Researcher: The target is a STAS domain-containing protein from Nitrospirota, possibly one domain of it, and the binder is a nanobody.

Target: MEITNISNSEVTIEGHIKTIEDYQKIKQALNAIIVDGQKKITINIPQSLTMTSSVIGYLLKLVFENKIDLSIMVKDEKLLNLLDVLNLVAVFKVKKM

Starting design: QVQLQESGGGLVQPGGSLRLSCAASGLISRILAMSWYRQAPGKERELVATTELFIPEPQYADSVKGRFTISRDNAKNTVSLQMNSLKPEDTAVYYCNLRDLPNYQVIDYWGQGTQVTVSS

Backbone model:
Amino acid sequence: MEITNISNSEVTIEGHIKTIEDYQKIKQALNAIIVDGQKKITINIPQSLTMTSSVIGYLLKLVFENKIDLSIMVKDEKLLNLLDVLNLVAVFKVKKM
Amino acid sequence: QVQLQESGGGLVQPGGSLRLSCAASGLISRILAMSWYRQAPGKERELVATTELFIPEPQYADSVKGRFTISRDNAKNTVSLQMNSLKPEDTAVYYCNLRDLPNYQVIDYWGQGTQVTVSS
Repeated sequence: MEITNISNSEVTIEGHIKTIEDYQKIKQALNAIIVDGQKKITINIPQSLTMTSSVIGYLLKLVFENKIDLSIMVKDEKLLNLLDVLNLVAVFKVKKM
Repeated sequence: QVQLQESGGGLVQPGGSLRLSCAASGLISRILAMSWYRQAPGKERELVATTELFIPEPQYADSVKGRFTISRDNAKNTVSLQMNSLKPEDTAVYYCNLRDLPNYQVIDYWGQGTQVTVSS
């Protein structure tokens, strides 16, 4: 899994979100954006079918604790359905690519 | 809230086996993961094994791969850890963890722990 900064407030997560290492990479990349002072974050997820509970919990903290305006773009229907089943589509402002 | 009851700990010789079990009860919303952690004296609590709701394959710490097997019974909200080929360095208090998602908040529940001692 690789993370590319598109701008100072937008990242693309390439590959699949499966492991503890994947979570740590995501946390590190998004924490850097927050430390830089950004209040809006866009995350593009073009391939992953899944998301770990640690990533879900971290993103929820960004929205509710850090007050980040979060938007997530997903391509795969399995990931979209995962977020929908958890009632997270509105919270993460999820859109289909 | 949620209560976790661990069982199956004890004293075993090196090379032996134990099976830990953890049963969850109470007001459970949506279980995202069930996991086993351990804490040896003077060390930080570490993840041993985890099962994720949306990830088919369990994840293991490198130190236990091939020796430990986590399994989950979703109908009974129970997770087990089969521990084979036990070594003295596996000696620790083992904790069950349940990660729940009530009301857009990820909450971790912890058991009281069960002692595993591997000694000659």

How does the nanobody sit?

Modeller: All structures and outcomes here are computed, with binding changes reflecting how a structure predictor scores each variant's interface. Numbering is sequential along each chain, not by an antibody scheme.

In CDR1, the binder's R30 and L32 rest on target L86, and L32 also meets S53. In CDR2, E52 packs against target T52 and hydrogen bonds to the side chain and backbone of S53, F54 lies on target L82 and L86, and I55 meets K18 and T52. In CDR3, R99 hydrogen bonds to target S53 and S54, L101 touches L86, V106 sits on G57, and Y104 spans F64, N87, L88 and V91. Framework L47 contacts target I20.

Researcher: What does Y to A at position 104 do?

Modeller: It is far inferior to the start by the score. Alanine only grazes the target patch that tyrosine covers, and the binder's R99 loses its hydrogen bonds to target S53 and S54. A methyl group is probably too short to steady CDR3 here.

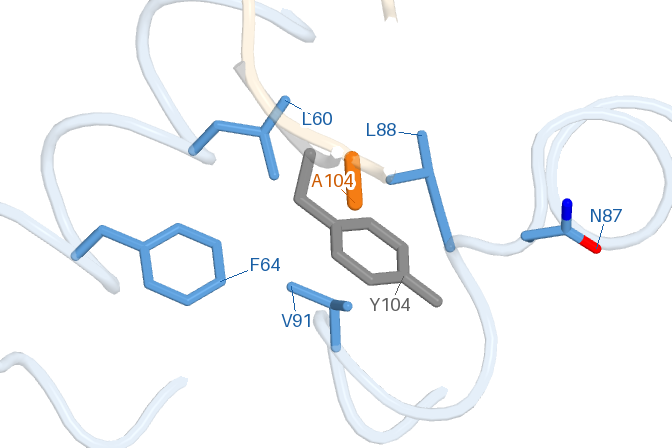
Y to A at position 104 near target F64, N87, L88 and V91, with the old side chain gray, the new one orange and the target's residues blue. Only one of the repeated predictions is pictured each time, with dashes for its possible hydrogen bonds; the text goes by what most predictions agree on, which may be fewer bonds.

Researcher: And Y to N at position 104?

Modeller: The predicted effect is about neutral, and the start remains the incumbent, our running best. Asparagine keeps only the packing on target F64, but the R99 bonds survive. Reaching F64 may be enough, though the contacts don't explain why losing the rest costs so little.

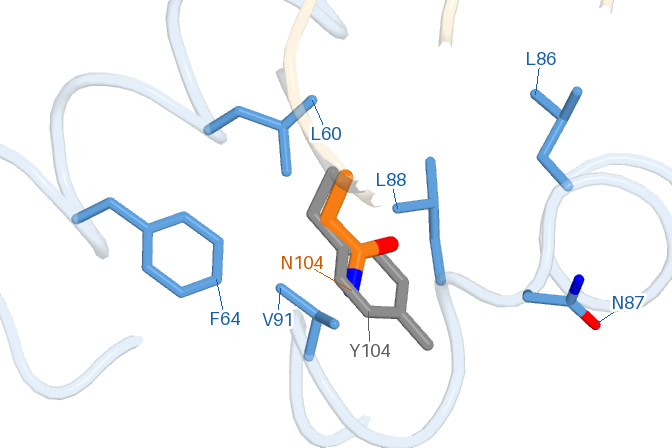
Y to N at position 104, with target F64, N87, L88 and V91.

Researcher: How does I to P at position 55 fare?

Modeller: The predicted effect is strongly negative. Proline keeps target K18 but trades T52 for T50. The binder's Q59 picks up target T19, while its F54 comes off L86. Proline's constrained backbone may reshape CDR2 at its neighbour's expense.

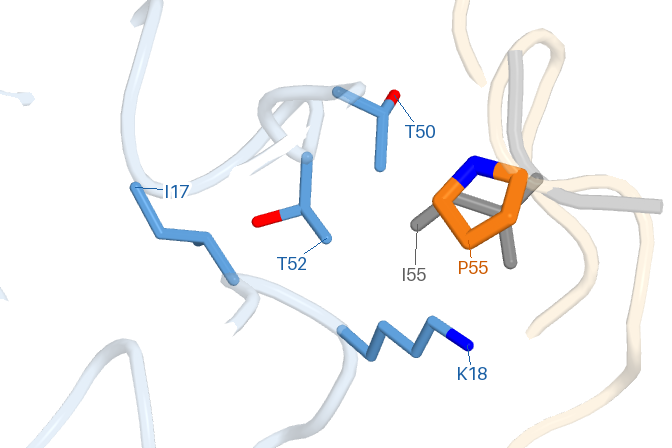
I to P at position 55, beside target K18, T50 and T52.

Researcher: What about F to Y at position 54 with I to F at position 55?

Modeller: That pair is far inferior by the score. The binder can't be placed reliably, so there are no new contacts to read. A hydroxyl near target L82 and L86 or a ring near K18 and T52 could be responsible.

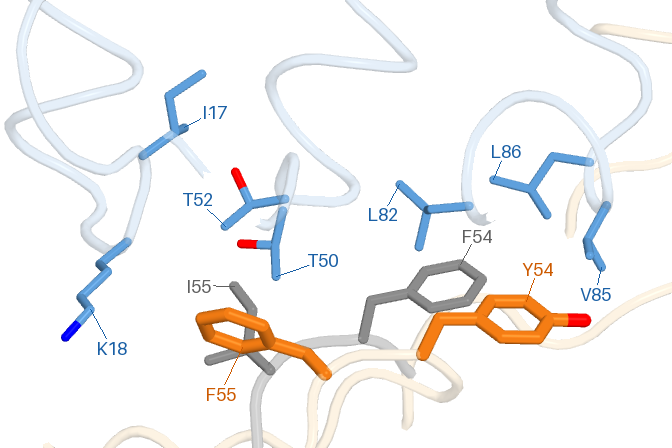
F to Y at position 54 and I to F at position 55, with target K18, T52, L82 and L86.

Researcher: Suppose F to Y at position 54 comes with L to P at position 101.

Modeller: By the score, it is inferior. Tyrosine holds target L82 but not L86, and proline also leaves L86. The binder's Y104 loses target F64 and L88, R99 exchanges its S54 bond for one to the S53 backbone, and the binder's D62 nears the like-charged target E21. Uncovering L86 is a plausible cost, to which both mutations may contribute.

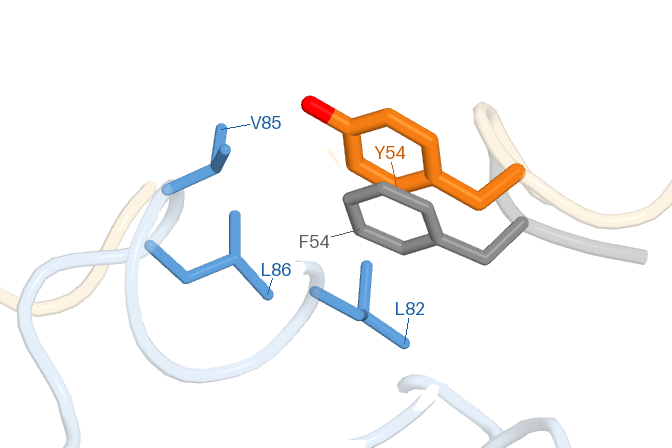
F to Y at position 54, near target L82, V85 and L86.

Researcher: Next, F to L at position 54 and V to R at position 106?

Modeller: The predicted effect is large and negative, with no dependable docking. Leucine offers target L82 and L86 less surface than a ring, and arginine puts a long, charged chain where valine lies close against target G57. Either could upset the fit.

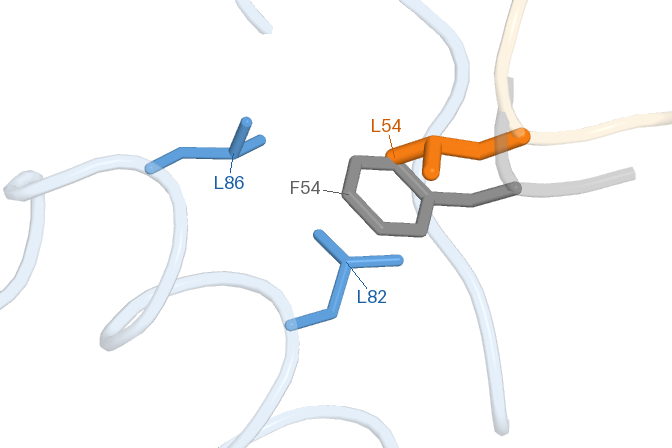
F to L at position 54, facing target L82 and L86.

Researcher: What comes of F to H at position 54 plus Y to W at position 104?

Modeller: This variant is far inferior by the score. Tryptophan keeps tyrosine's target partners, but the more polar histidine holds only L82. The binder's I55 loses target K18 as Q59 gains K18 and T19, R99's hydrogen bonds vanish, and D62 approaches target E21. Covering the F64 patch seems insufficient when the rest loosens.

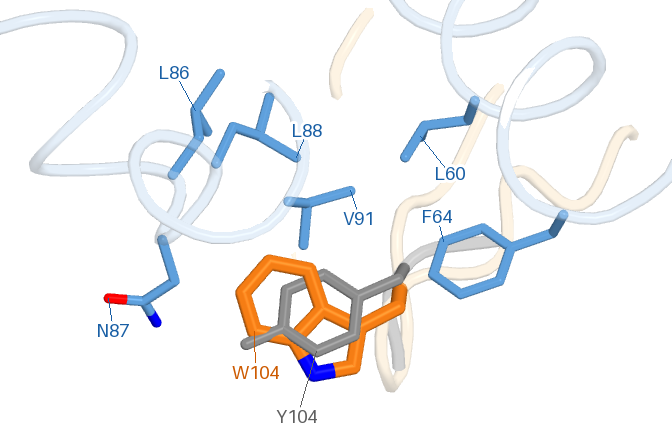
Y to W at position 104, with target F64, N87, L88 and V91.

Researcher: And P to V at position 102?

Modeller: The predicted effect is positive, and this becomes the incumbent. Neither residue makes lasting contact with the target, but the binder's Y104 trades target N87 for L60. Removing proline may let CDR3 settle the ring into more hydrophobic surroundings.

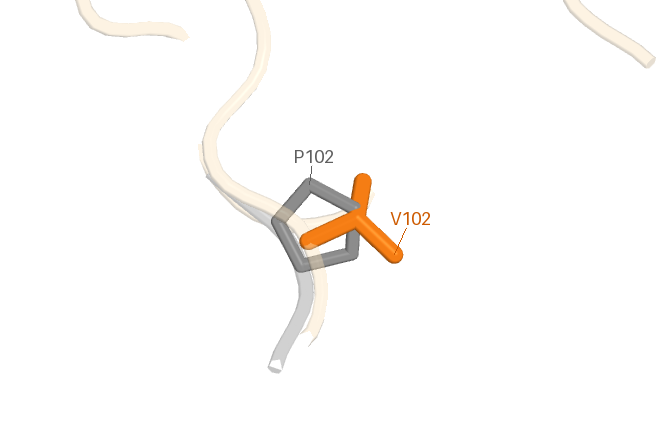
P to V at position 102, with no target residue close enough to draw.

Researcher: What of R to H at position 99 together with Y to F at position 104?

Modeller: The pair is superior by the score, so both join V102 in the incumbent. Histidine keeps the packing and hydrogen bond with target S53 and gives up S54. Phenylalanine covers the same L60, F64, L88 and V91 as tyrosine. Shedding a hydroxyl may suit that nonpolar patch, but no new contact explains the gain, and neither mutation can be credited alone.

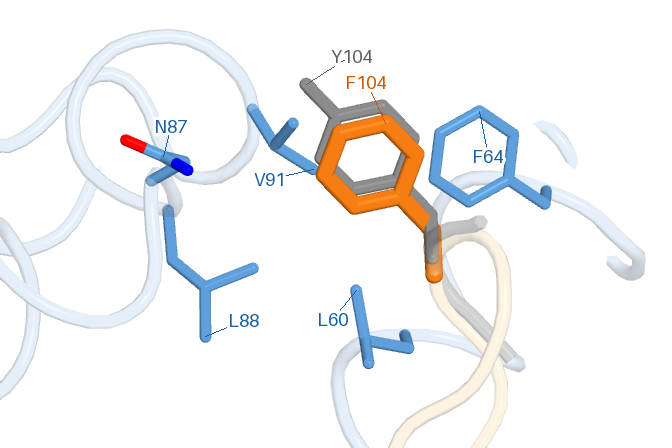
Y to F at position 104, among target L60, F64, L88 and V91.

Researcher: How about L to Q at position 32 and F to L at position 104?

Modeller: The score puts it far below the incumbent, and its placement is uncertain. Glutamine brings a polar amide to a position that packs on target S53 and L86, while leucine removes the ring from the F64 patch. Since asparagine is tolerated at 104 in the starting design, I wouldn't assume the ring's loss is the cause.

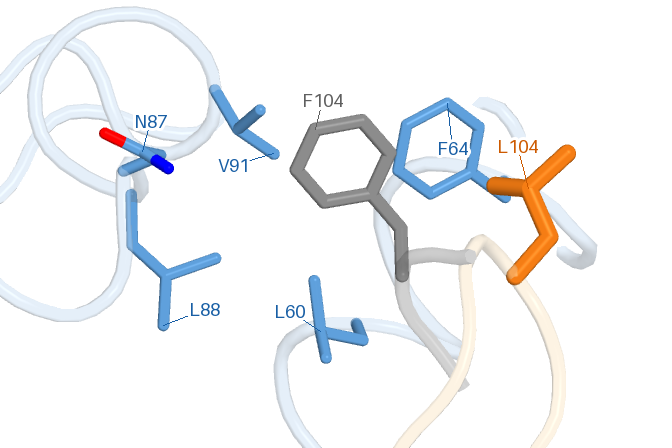
F to L at position 104, with the variant laid onto the earlier design's pose beside target L60, F64, L88 and V91.

Researcher: What does V to H at position 106 do alone?

Modeller: Its predicted effect is strongly negative. In the incumbent, valine sits on target I56 and G57. Histidine meets I56, L60 and L88 instead, and the binder shifts. Its R30 leaves target L86, L32 leaves S53, H99 loses its S53 bond, and D62 nears target E21. New contacts from I55 to target T52 and Q59 to I20 don't compensate. The space over the glycine probably suits a compact side chain.

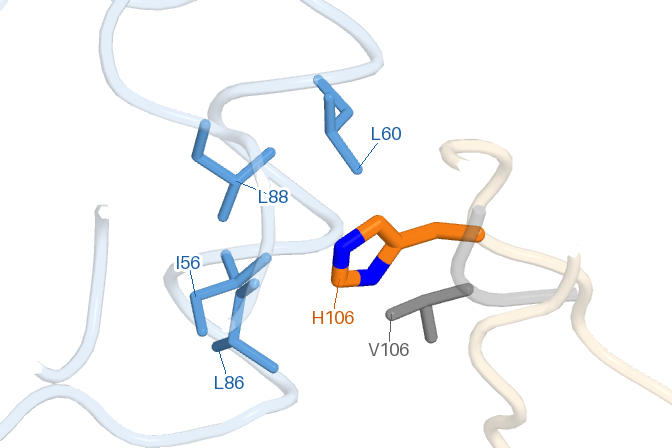
V to H at position 106, with the old binder laid onto the new pose near target I56, L60 and L88.

Researcher: And L to Y at position 32 with F to M at position 54?

Modeller: They are far inferior by the score, and no trustworthy pose emerges. Both original residues touch target L86, so a bulkier residue at 32 and a more flexible one at 54 may disturb the same small area.

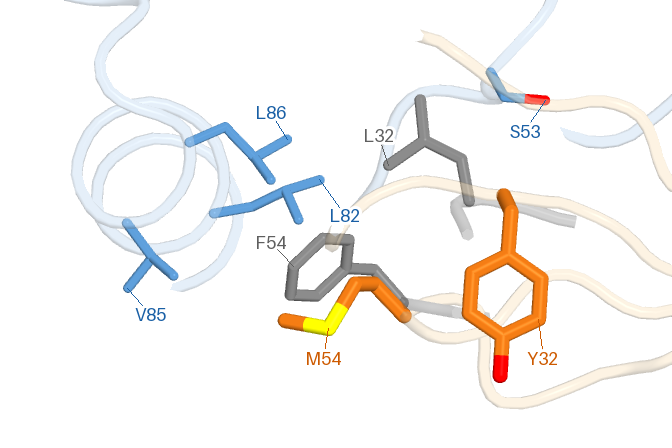
L to Y at position 32 and F to M at position 54, with target S53, L82 and L86.

Researcher: What if L to Y at position 32 is paired with L to T at position 101?

Modeller: Here the predicted effect is heavily negative. Tyrosine keeps target S53 and L86, adds I56 and hydrogen bonds to the M51 backbone, but threonine loses hold of L86. The binder moves, parting its R30 from target L86 and F104 from L88, and breaking H99's bond to S53. The local gains appear to be outweighed by losses across the interface.

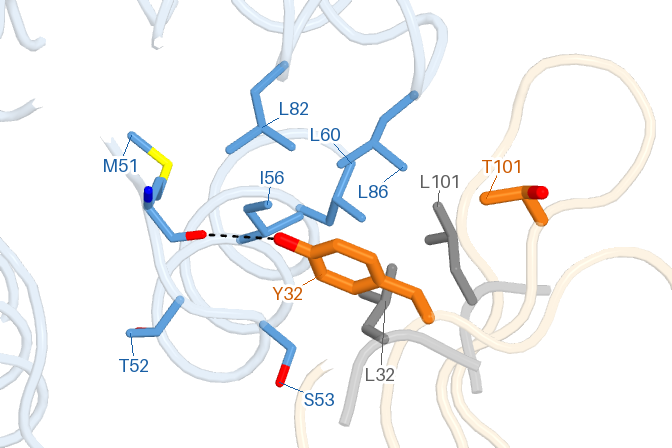
L to Y at position 32 and L to T at position 101, with target M51, S53, I56 and L86.

Researcher: How do A to Q at position 33 and E to L at position 52 fare?

Modeller: Far inferior by the score, with no convincing placement. Leucine cannot make glutamate's hydrogen bonds to target S53, and glutamine adds bulk where alanine just brushes that serine. Lost bonds, crowding or both could explain it.

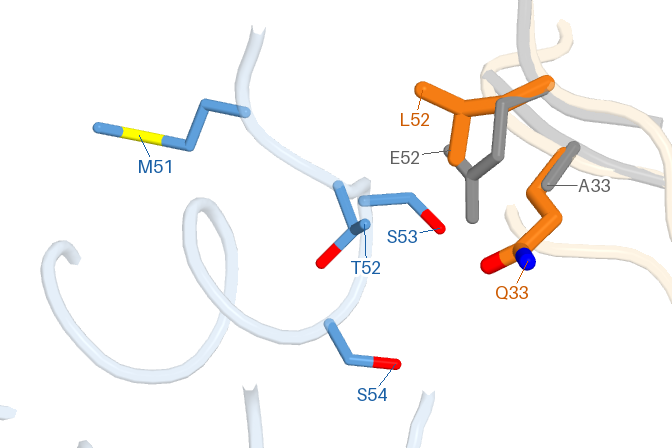
A to Q at position 33 and E to L at position 52, with the variant laid onto the earlier design's pose near target T52, S53 and S54.

Researcher: And L to S at position 101 with Q to L at position 105?

Modeller: The predicted effect is sharply negative. Serine scarcely reaches target L86, and leucine loses glutamine's faint contact with L60. The pose moves: the binder's R30 leaves target L86, L32 leaves S53, and F104 swaps F64 for N87. H99 gains a bond to the S53 backbone, but D62 draws near target E21. Thinner cover over L86 may again contribute.

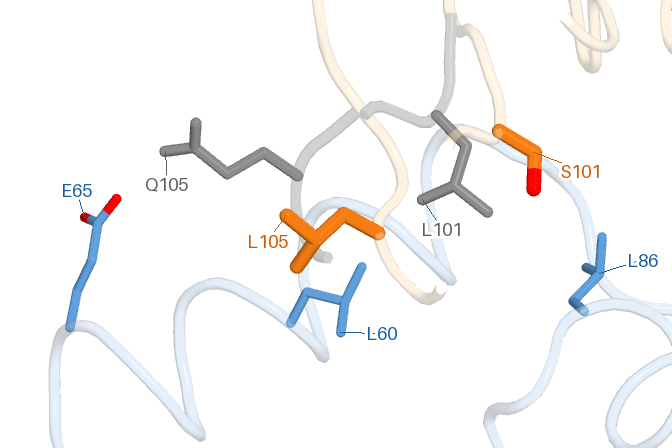
L to S at position 101 and Q to L at position 105, with target L60, E65 and L86.

Researcher: What about F to I at position 54 and I to V at position 55?

Modeller: That is inferior by the score. Isoleucine at 54 keeps target L82 and reaches T50 but misses L86. Valine retains T50, the partner of I55 in the incumbent, and adds K18. Those additions seem a poor exchange for a ring bridging both leucines, though the two mutations aren't separated.

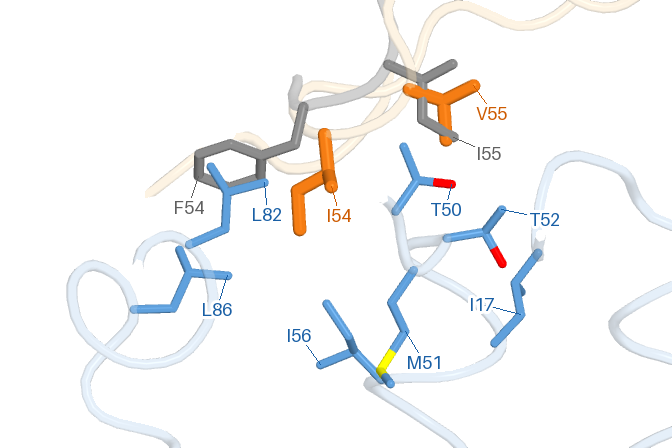
F to I at position 54 and I to V at position 55, with target T50, L82 and L86.

Researcher: What happens with N to R at position 103 and D to E at position 108?

Modeller: The predicted effect is positive, and both are carried forward. Neither CDR3 position touches the target consistently, before or after, so the contacts don't explain it. An effect on loop shape is possible.

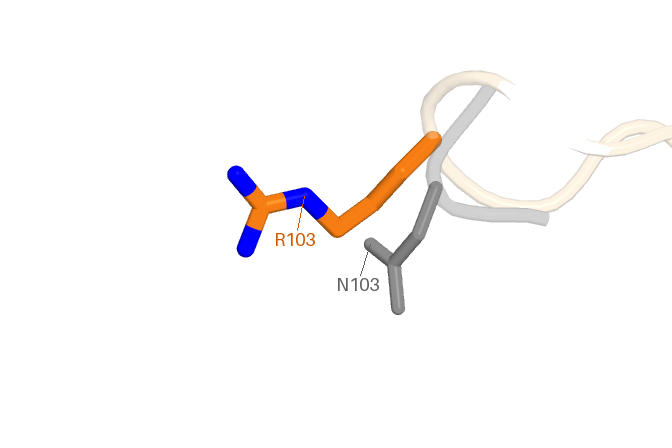
N to R at position 103, with no target residue near enough to draw.

Researcher: Which design is best overall?

Modeller: That one, which is far superior to the start by the score and has a confidently predicted interface. It carries H99, V102, R103, F104 and E108, all in CDR3, and its R30 also hydrogen bonds to the backbone of target V85.

Final design: QVQLQESGGGLVQPGGSLRLSCAASGLISRILAMSWYRQAPGKERELVATTELFIPEPQYADSVKGRFTISRDNAKNTVSLQMNSLKPEDTAVYYCNLHDLVRFQVIEYWGQGTQVTVSS

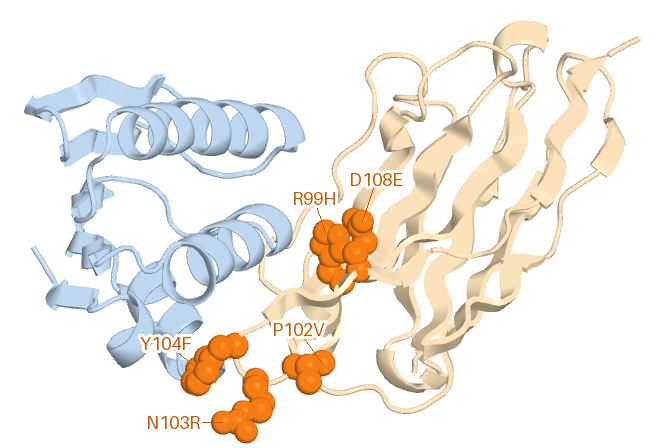
The whole final complex, with the target pale blue, the binder pale orange and the side chains that differ from the start as orange spheres.

Researcher: So what does this target want from a binder?

Modeller: The predictions favor two covered hydrophobic patches with a polar anchor between them. Target L82 and L86 take the binder's F54, with R30, L32 and L101 also surrounding L86. Target L60, F64, L88 and V91 take phenylalanine at binder position 104, although tyrosine and asparagine are workable in the starting design. Target S53 takes hydrogen bonds from the binder's E52 and H99. A compact valine at 106 fits over target I56 and G57, and valine is favored over proline at 102, outside the contact surface.

The predictions disfavor alanine at 104, proline at 55 and histidine at 106. Every variant replacing the binder's L32, E52, F54 or L101 also does worse, but always with a second mutation, so keeping those is a less certain lesson. Avoid gaining local contacts at the price of uncovering target L86 or loosening the bonds to S53.